# Designing a minibinder for a nickel superoxide dismutase maturation protease

The binder covers a stretch of β-strands and an adjoining loop on the bacterial nickel-type superoxide dismutase maturation protease, a surface that mixes aromatic, aliphatic and charged side chains. All structures here are computed, and every verdict on binding is a prediction drawn from the modeled interface, not a measurement.

Target sequence: MRVTGASMLPTLRAGDEVFVDPRAYRHRLPQPGEIVVAWHPYQSDLKLIKRVATITADGDCFLASDNPAEGSDSRAFGAVPSQRLIGKVTSRRGASG

Starting binder, 63 residues: DNYSYEYYLFEAKDGKVYLLTYDEDGKTILSVREATKEEIEIYKKNGSYDSGEFTEEEEKKLQ

A model of the two together, with the target as the first chain:
Amino acid sequence: MRVTGASMLPTLRAGDEVFVDPRAYRHRLPQPGEIVVAWHPYQSDLKLIKRVATITADGDCFLASDNPAEGSDSRAFGAVPSQRLIGKVTSRRGASG
Amino acid sequence: DNYSYEYYLFEAKDGKVYLLTYDEDGKTILSVREATKEEIEIYKKNGSYDSGEFTEEEEKKLQ
């Protein structure tokens, strides 16, 4: 997946490509601090890259931007059901290489 | 519209690193190939060394 926008600065820059383990959450929930790719809960065809801040008692993921000045996160759209998770970000490639 | 695939750098039990390509949902495996030298370096720099067995569907894509 290619990063667009600035919400994960300085961790991820626009144009970076992230590598994703889509099997990571088939049998467990994320831990706080993991970076995930998920479908936006209200905007169809929109993927999010966010850091997991907390897991609710119901197993939903409260997601946070690493750059609080940019992009919406669960403070705006609420916790995201685990069914929306695509996978865990495991590595990245910068735009040059 | 072009939807992005999801790419997974995976170390198999044979000690080789593979690039697994999934559909946009991360549910359907589309291809499996050996990782390039650059991709192996990305895998190693990450400090995350996920390893294990291919699923049955992933094994079908090795051919």

The binder's first strand pairs with the target's backbone at V20, with target F19 and P22 alongside. Around the edges, the binder meets target R23, W39, K47 and R93. Each candidate is made from, and compared with, the best design so far. Changes always refer to binder residues.

## Y3→E/S4→D/E6→L

What does Y3→E/S4→D/E6→L do to predicted binding?

Result: It becomes stronger, and all three changes are kept. On the first strand, E6 had a salt bridge to target K47 and rested against I86; leucine instead nestles against target M1 and V20. Burying a hydrophobic side chain plausibly outweighs losing that bridge and binder D25's hydrogen bond to target W39, though no change is tested alone. In the preceding loop, position 4 keeps its backbone hydrogen bond to K47, and position 3 stays off the target.

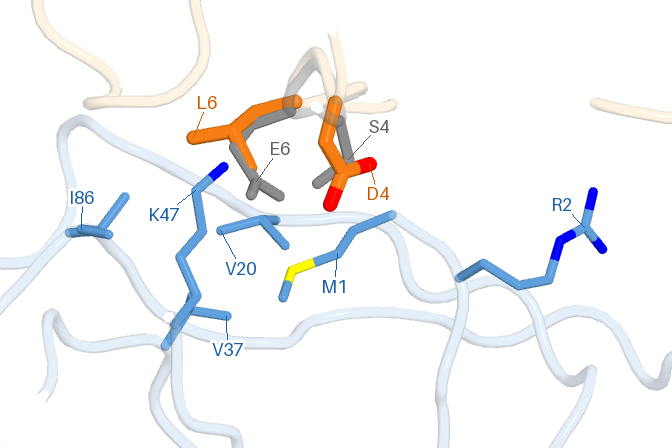
E6→L and S4→D near target M1, V20, K47 and I86, with old side chains gray, new ones orange and target residues blue. Dashes in these pictures mark polar contacts in a single prediction; the text follows the consensus of the predictions, so the two can differ.

## Y7→K/K37→E/K61→L

True or false: Y7→K/K37→E/K61→L strengthens predicted binding.

Result: True, and this becomes the best design so far. K7 preserves tyrosine's contact with target F19 and its backbone pairing with V20, while adding a salt bridge to target E17. That may help, but the helix changes at 37 and 61 could also matter despite making no lasting contact.

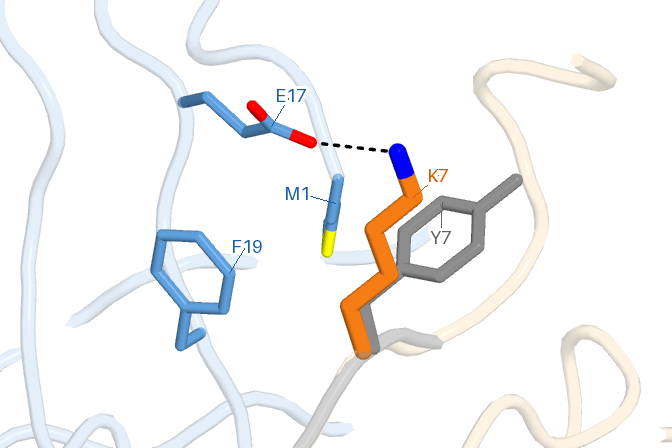
Y7→K beside target M1, E17 and F19.

## K7→P/A12→R

Should we worry that K7→P/A12→R might wreck binding?

Result: Yes, predicted binding is far worse, and the candidate is dropped. Proline still meets target F19 and V20 but cannot bridge to E17. Binder E53 loses its backbone hydrogen bond to target R23, while E24 gains a salt bridge to target K47. R12, on the first strand, does not engage the target. Either change could be responsible.

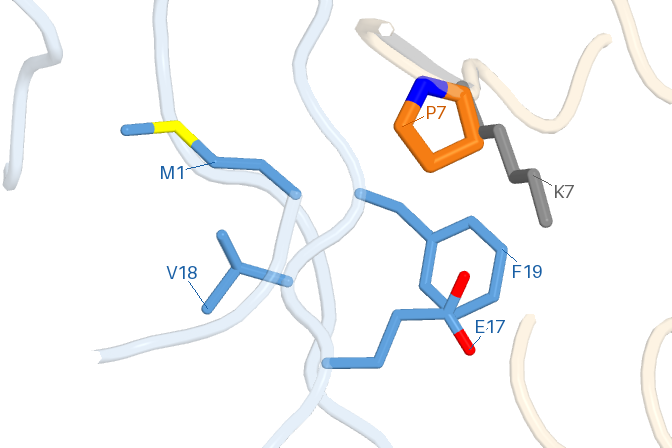
K7→P beside target M1, E17, V18 and F19.

## K7→P/A12→R/E24→S

Is the binder improved by K7→P/A12→R/E24→S?

Result: It appears not; modeled binding is far worse. The bridge to target E17 is again missing. Loop residue 24 keeps its backbone bond to target K47 as serine, binder D25 leaves target W39, and Y22 gains a hydrogen bond to target R23. Serine does not rescue the other two changes, and none is kept.

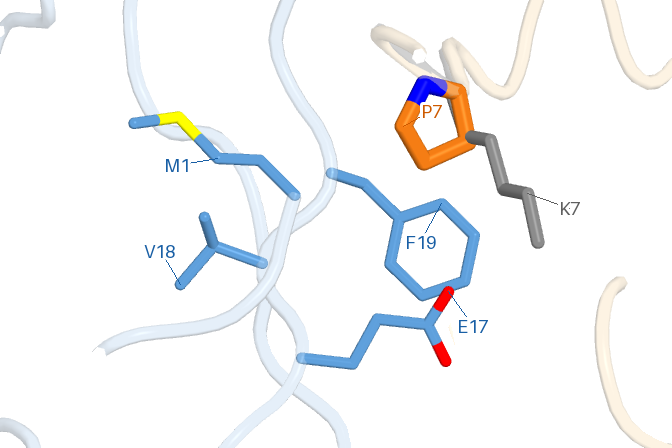
K7→P with target M1, E17, V18 and F19.

## K7→Y/E11→H

Should K7→Y/E11→H bind worse than the best design so far?

Result: No, it is predicted to bind better, and both changes carry forward. Restoring tyrosine gives up the bridge to target E17, which therefore seems dispensable, while the F19 and V20 contacts persist. Strand position 11 is off the target with either residue, so the contacts do not explain the gain.

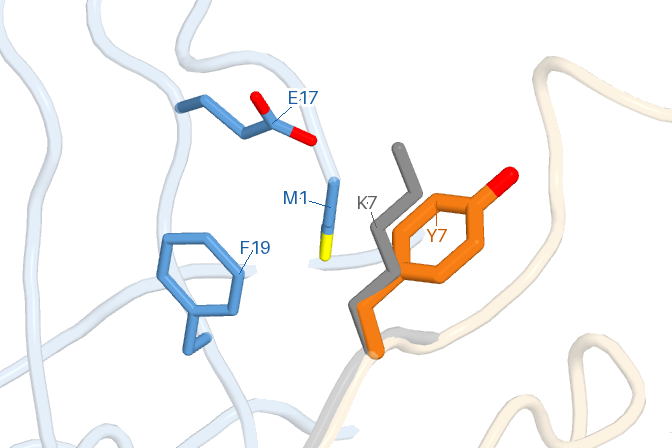
K7→Y near target M1, E17 and F19.

## L6→N/F10→L/I42→A

True or false: with L6→N/F10→L/I42→A, the binder is expected to lose ground.

Result: True, by a wide margin, so it is discarded. Polar N6 only grazes the target where leucine sat against M1 and V20. Helix residue 42 keeps target R93 but loses F19, as do binder Y7 and L19. Position 10 still just brushes target R23. Despite new peripheral contacts, the thinner hydrophobic cover probably costs too much.

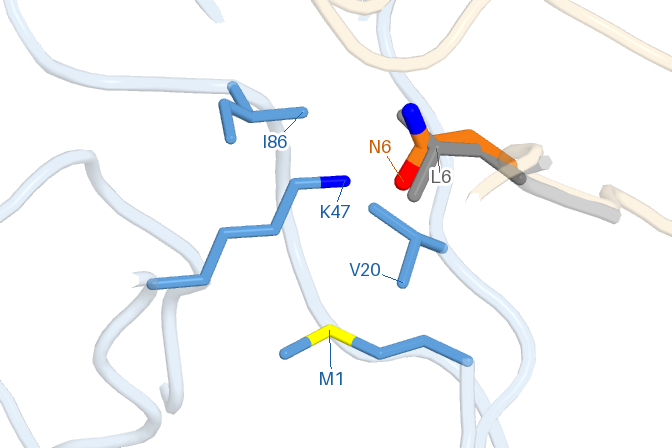
L6→N among target M1, V20, K47 and I86.

## F10→Q/D25→V/T55→W

How does F10→Q/D25→V/T55→W affect modeled binding?

Result: It becomes much weaker, and nothing is kept. Q10 gains a hydrogen bond to target R23, and loop residue 55 extends from R23 to R26 as tryptophan. However, V25 abandons target W39, and hydrogen bonds from binder Y8 to target D21 and from E24 to target K47 vanish. The gains apparently cannot offset these losses.

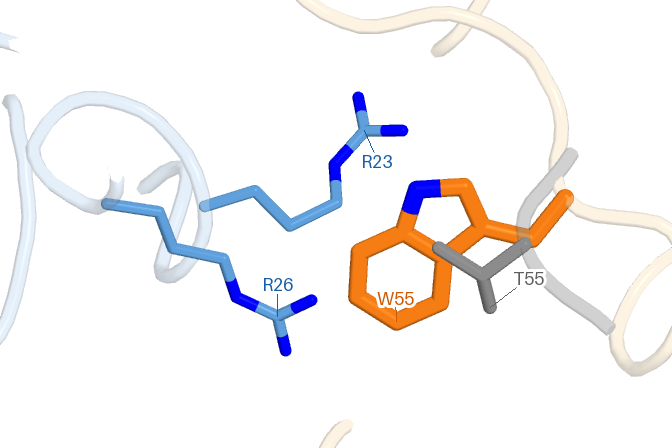
T55→W beside target R23 and R26.

## L9→V/Y22→I/N46→T

True or false: L9→V/Y22→I/N46→T strengthens predicted binding.

Result: False; it is far worse and is rejected. The binder cannot be placed reliably, so its new contacts are unknown. Previously, strand residues L9 and Y22 lay against target F19 and P22, and helix residue N46 skimmed T90 and S91. Shorter, β-branched side chains at 9 and 22 may fall short of those partners.

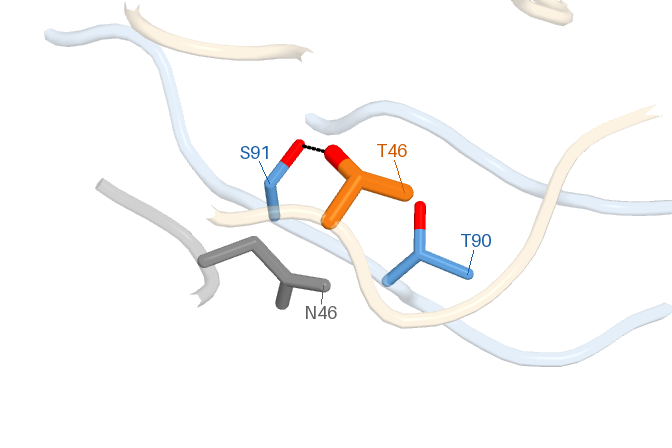
N46→T near target T90 and S91.

## F10→L/Y22→F/E53→L

Is there reason to fear that F10→L/Y22→F/E53→L harms binding?

Result: Yes, a large decline is predicted, ruling it out. F22 retains target P22 and adds R23, L53 preserves the loop's backbone bond to R23, and position 10 remains marginal. Binder Y8 loses P22, but the contacts account poorly for so large a drop.

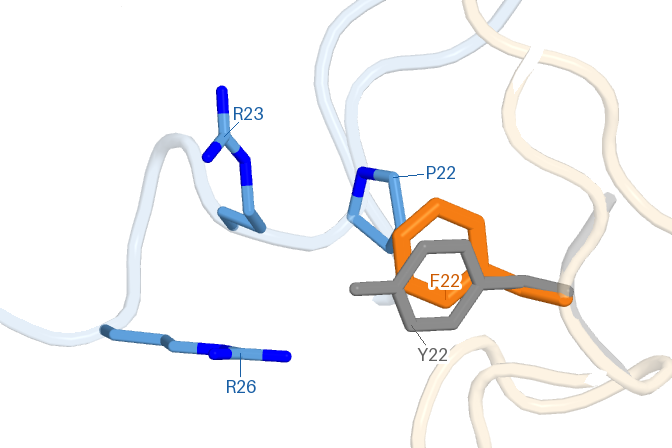
Y22→F beside target P22, R23 and R26.

## L20→H/K27→R

Does L20→H/K27→R improve the binder?

Result: Apparently not; computed binding falls sharply, and both changes are dropped. Position 20 only grazes target R23 before and after, loop residue 27 loses its faint contact with R26, and binder E58 no longer leans on R23. Polar histidine in the second strand might unsettle the binder's own fold.

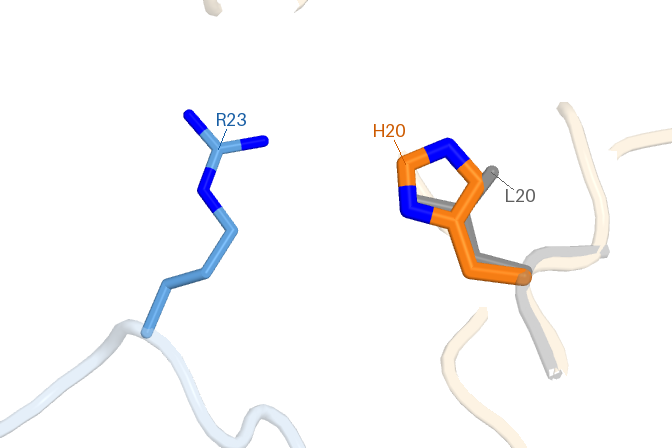
L20→H near target R23.

## I42→A/E53→P/E59→M

Should I42→A/E53→P/E59→M bind less well than the best design so far?

Result: Yes, far less well in the model, so it is set aside. Binder A42 and L19 both lose target F19. Proline, which lacks a backbone NH, forfeits position 53's hydrogen bond to target R23; M59 stays clear of the target. New contacts with target M1 and T90 seem insufficient compensation.

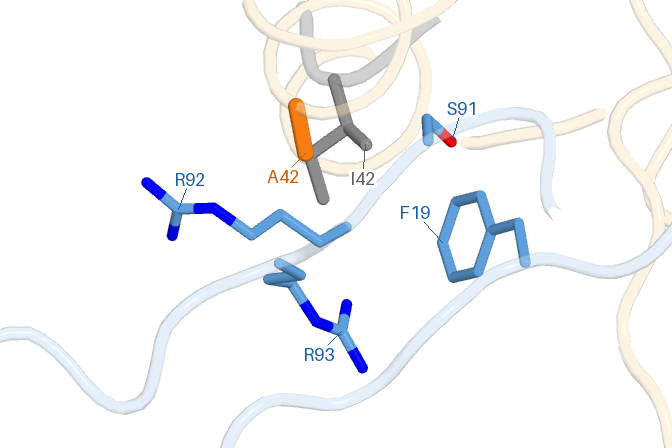
I42→A near target F19, S91, R92 and R93.

## Y5→G/E38→D

True or false: with Y5→G/E38→D, the binder is predicted to hold the target less well.

Result: True; it is worse and is not kept. Helix residue 38 loses its salt bridge to target R93, probably because aspartate is shorter than glutamate. Position 5 still skims target M1, though glycine could also loosen that loop.

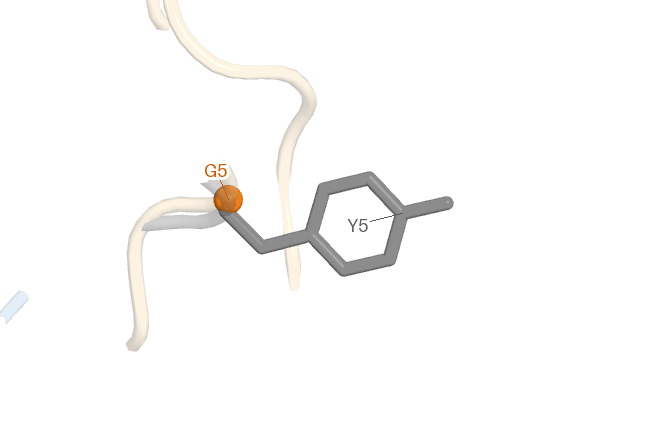
Y5→G, with no target residue close enough to draw.

## Y22→H/I42→A/E53→K

What consequence does Y22→H/I42→A/E53→K have for predicted binding?

Result: It becomes far weaker, and the candidate is discarded. No dependable binding arrangement emerges. The replaced residues met target P22, F19 with R93, and R23, respectively. Reduced hydrophobic bulk and a lysine near that arginine are plausible causes.

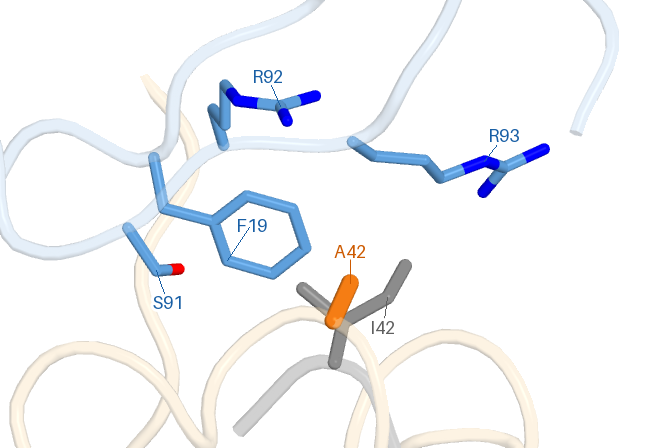
I42→A with target F19, S91, R92 and R93.

## Y7→P/Y8→R/I29→V

True or false: Y7→P/Y8→R/I29→V strengthens modeled binding.

Result: False; it is much worse and is dropped. Its placement is too uncertain to read contacts from. Y7 paired with the target strand, while Y8 lay across target V20, D21 and P22 and hydrogen-bonded to D21. Arginine may fit that spot poorly, but the proline and the change at loop residue 29, previously off the target, are not excluded.

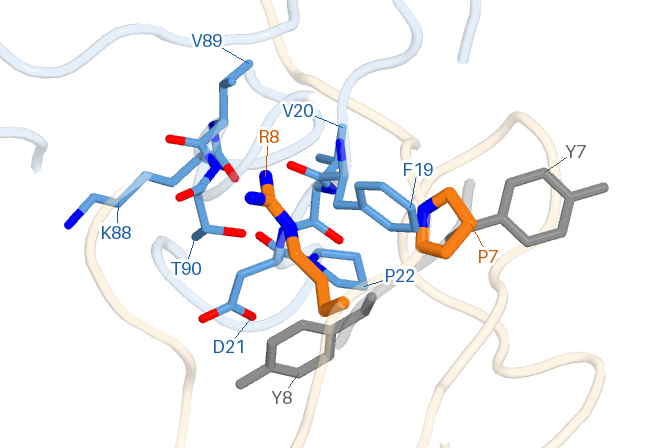
Y8→R and Y7→P laid onto the earlier design's pose, near target F19, V20, D21 and P22.

## Y7→P/E24→S

Should we worry that Y7→P/E24→S might spoil binding?

Result: No, predicted binding is about the same, and the best design so far stands. P7 retains target F19 and V20, and S24 keeps the backbone bond to K47 while releasing W39. Binder D4 gains a salt bridge to K47, and L6 loses V20. This tolerance casts suspicion on A12→R in the earlier K7→P candidates, although their background differed.

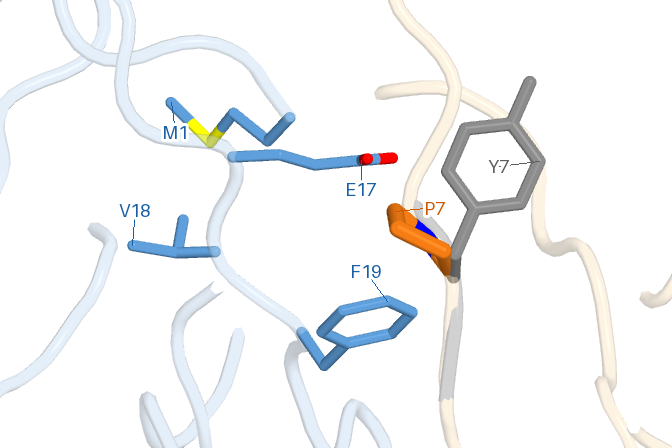
Y7→P beside target M1, E17, V18 and F19.

## Y22→L/K27→Y/N46→F

Is the binder improved by Y22→L/K27→Y/N46→F?

Result: It appears not; expected binding is far worse, and nothing carries forward. L22 still meets target P22, while Y27 and F46 settle against target R26 and S91. Binder L6 loses target V20, and E58 no longer rests on R23. Added bulk at the rim may shift the binder.

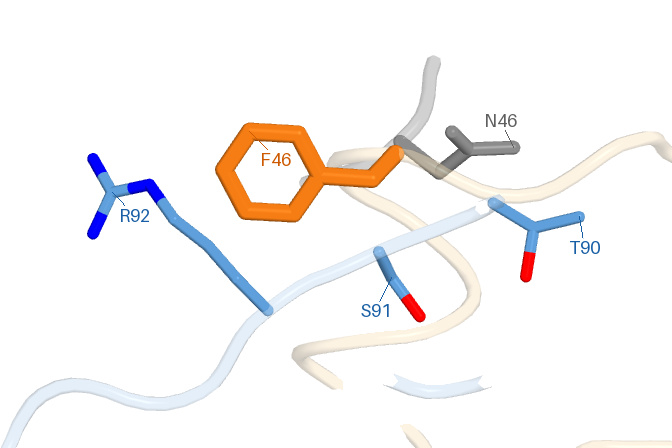
N46→F near target T90, S91 and R92.

## Y7→N/F10→M/Y22→W

Should Y7→N/F10→M/Y22→W bind worse than the best design so far?

Result: Yes, it is predicted to be worse and is passed over. N7 keeps target F19 and V20, and M10 remains marginal. W22 spans target P22 and R23, while binder Y8 loses P22, perhaps because its neighbors are repacked.

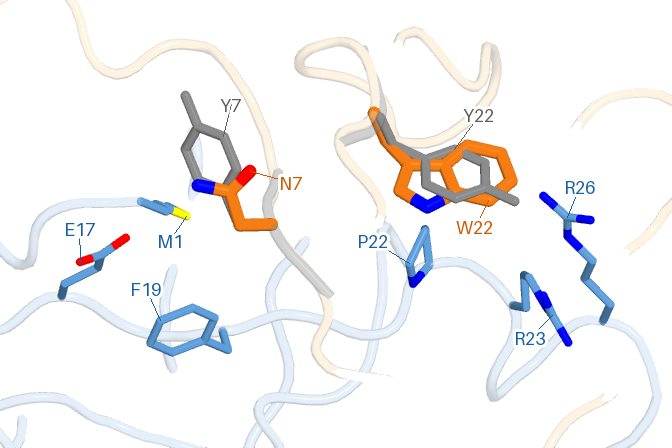
Y7→N and Y22→W near target E17, F19, P22 and R23.

## L9→M/E24→N/K27→I

True or false: L9→M/E24→N/K27→I lowers predicted binding.

Result: True, greatly, so it is rejected. M9 still touches target F19, but binder I42 no longer does. N24 keeps K47 and loses W39, and position 27 still grazes R26. Since S24 also released W39 without overall harm, disturbance around F19 seems the likelier explanation.

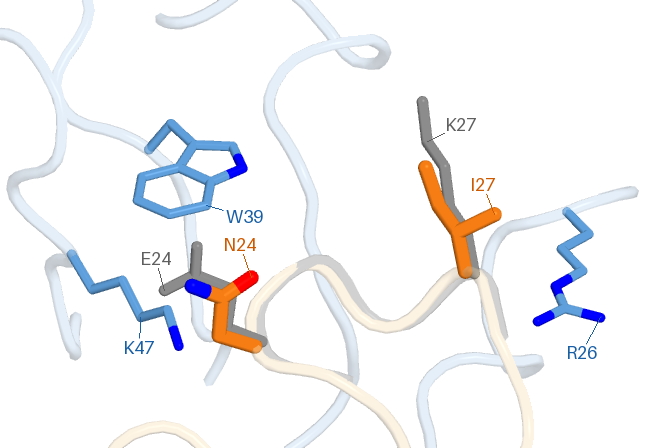
E24→N and K27→I near target R26, W39 and K47.

## Y7→F/Y43→F/E58→A

How does Y7→F/Y43→F/E58→A alter computed binding?

Result: It becomes far weaker, and the changes are dropped. F7 keeps tyrosine's contacts, and helix residue 43 loses only a glancing one with target S91. In the second helix, A58 gives up both its salt bridge and its close fit with target R23, making it the leading suspect.

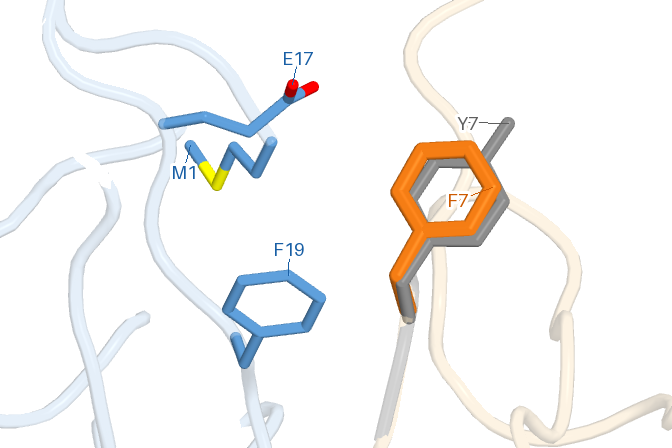
Y7→F beside target M1, E17 and F19.

## What the target wants from a binder

The best design overall comes from K7→Y/E11→H and is predicted to bind far better than the start, with a confidently modeled interface. Its net changes are Y3→E/S4→D/E6→L/E11→H/K37→E/K61→L.

Final binder: DNEDYLYYLFHAKDGKVYLLTYDEDGKTILSVREATEEEIEIYKKNGSYDSGEFTEEEEKLLQ

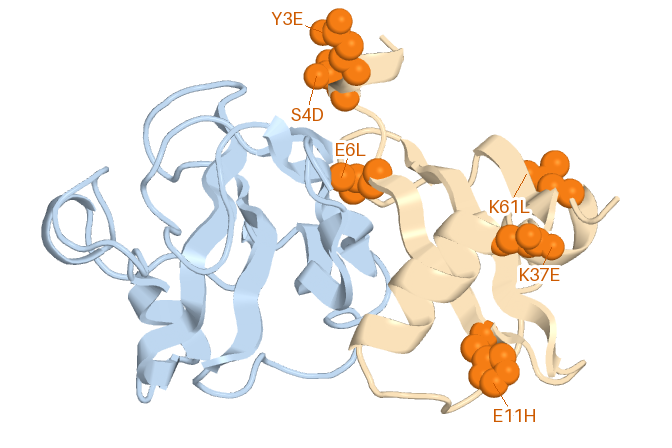
The final complex, with the target pale blue, the binder pale orange and side chains that differ from the start as orange spheres.

Because changes come in groups, individual preferences are inferences. The predictions favor a first strand paired with target V20, leucine at binder position 6 against target M1 and V20, and tyrosine at 8 across V20, D21 and P22. Target F19 is best surrounded by the hydrophobic binder residues Y7, L9, L19 and I42, although position 7 tolerates variety. No candidate replacing binder Y22, against target P22, does as well.

At the rim, the predictions favor glutamates at binder positions 38 and 58, long enough to reach target R93 and R23. Backbone hydrogen bonds from binder 4 and 24 to target K47, and from 53 to R23, survive several side-chain swaps, while binder D25 rests on target W39.

The predictions argue against shrinking I42, making position 6 polar, shortening those glutamates, placing arginine at 8 or 12, and adding rim contacts at the expense of the central strand.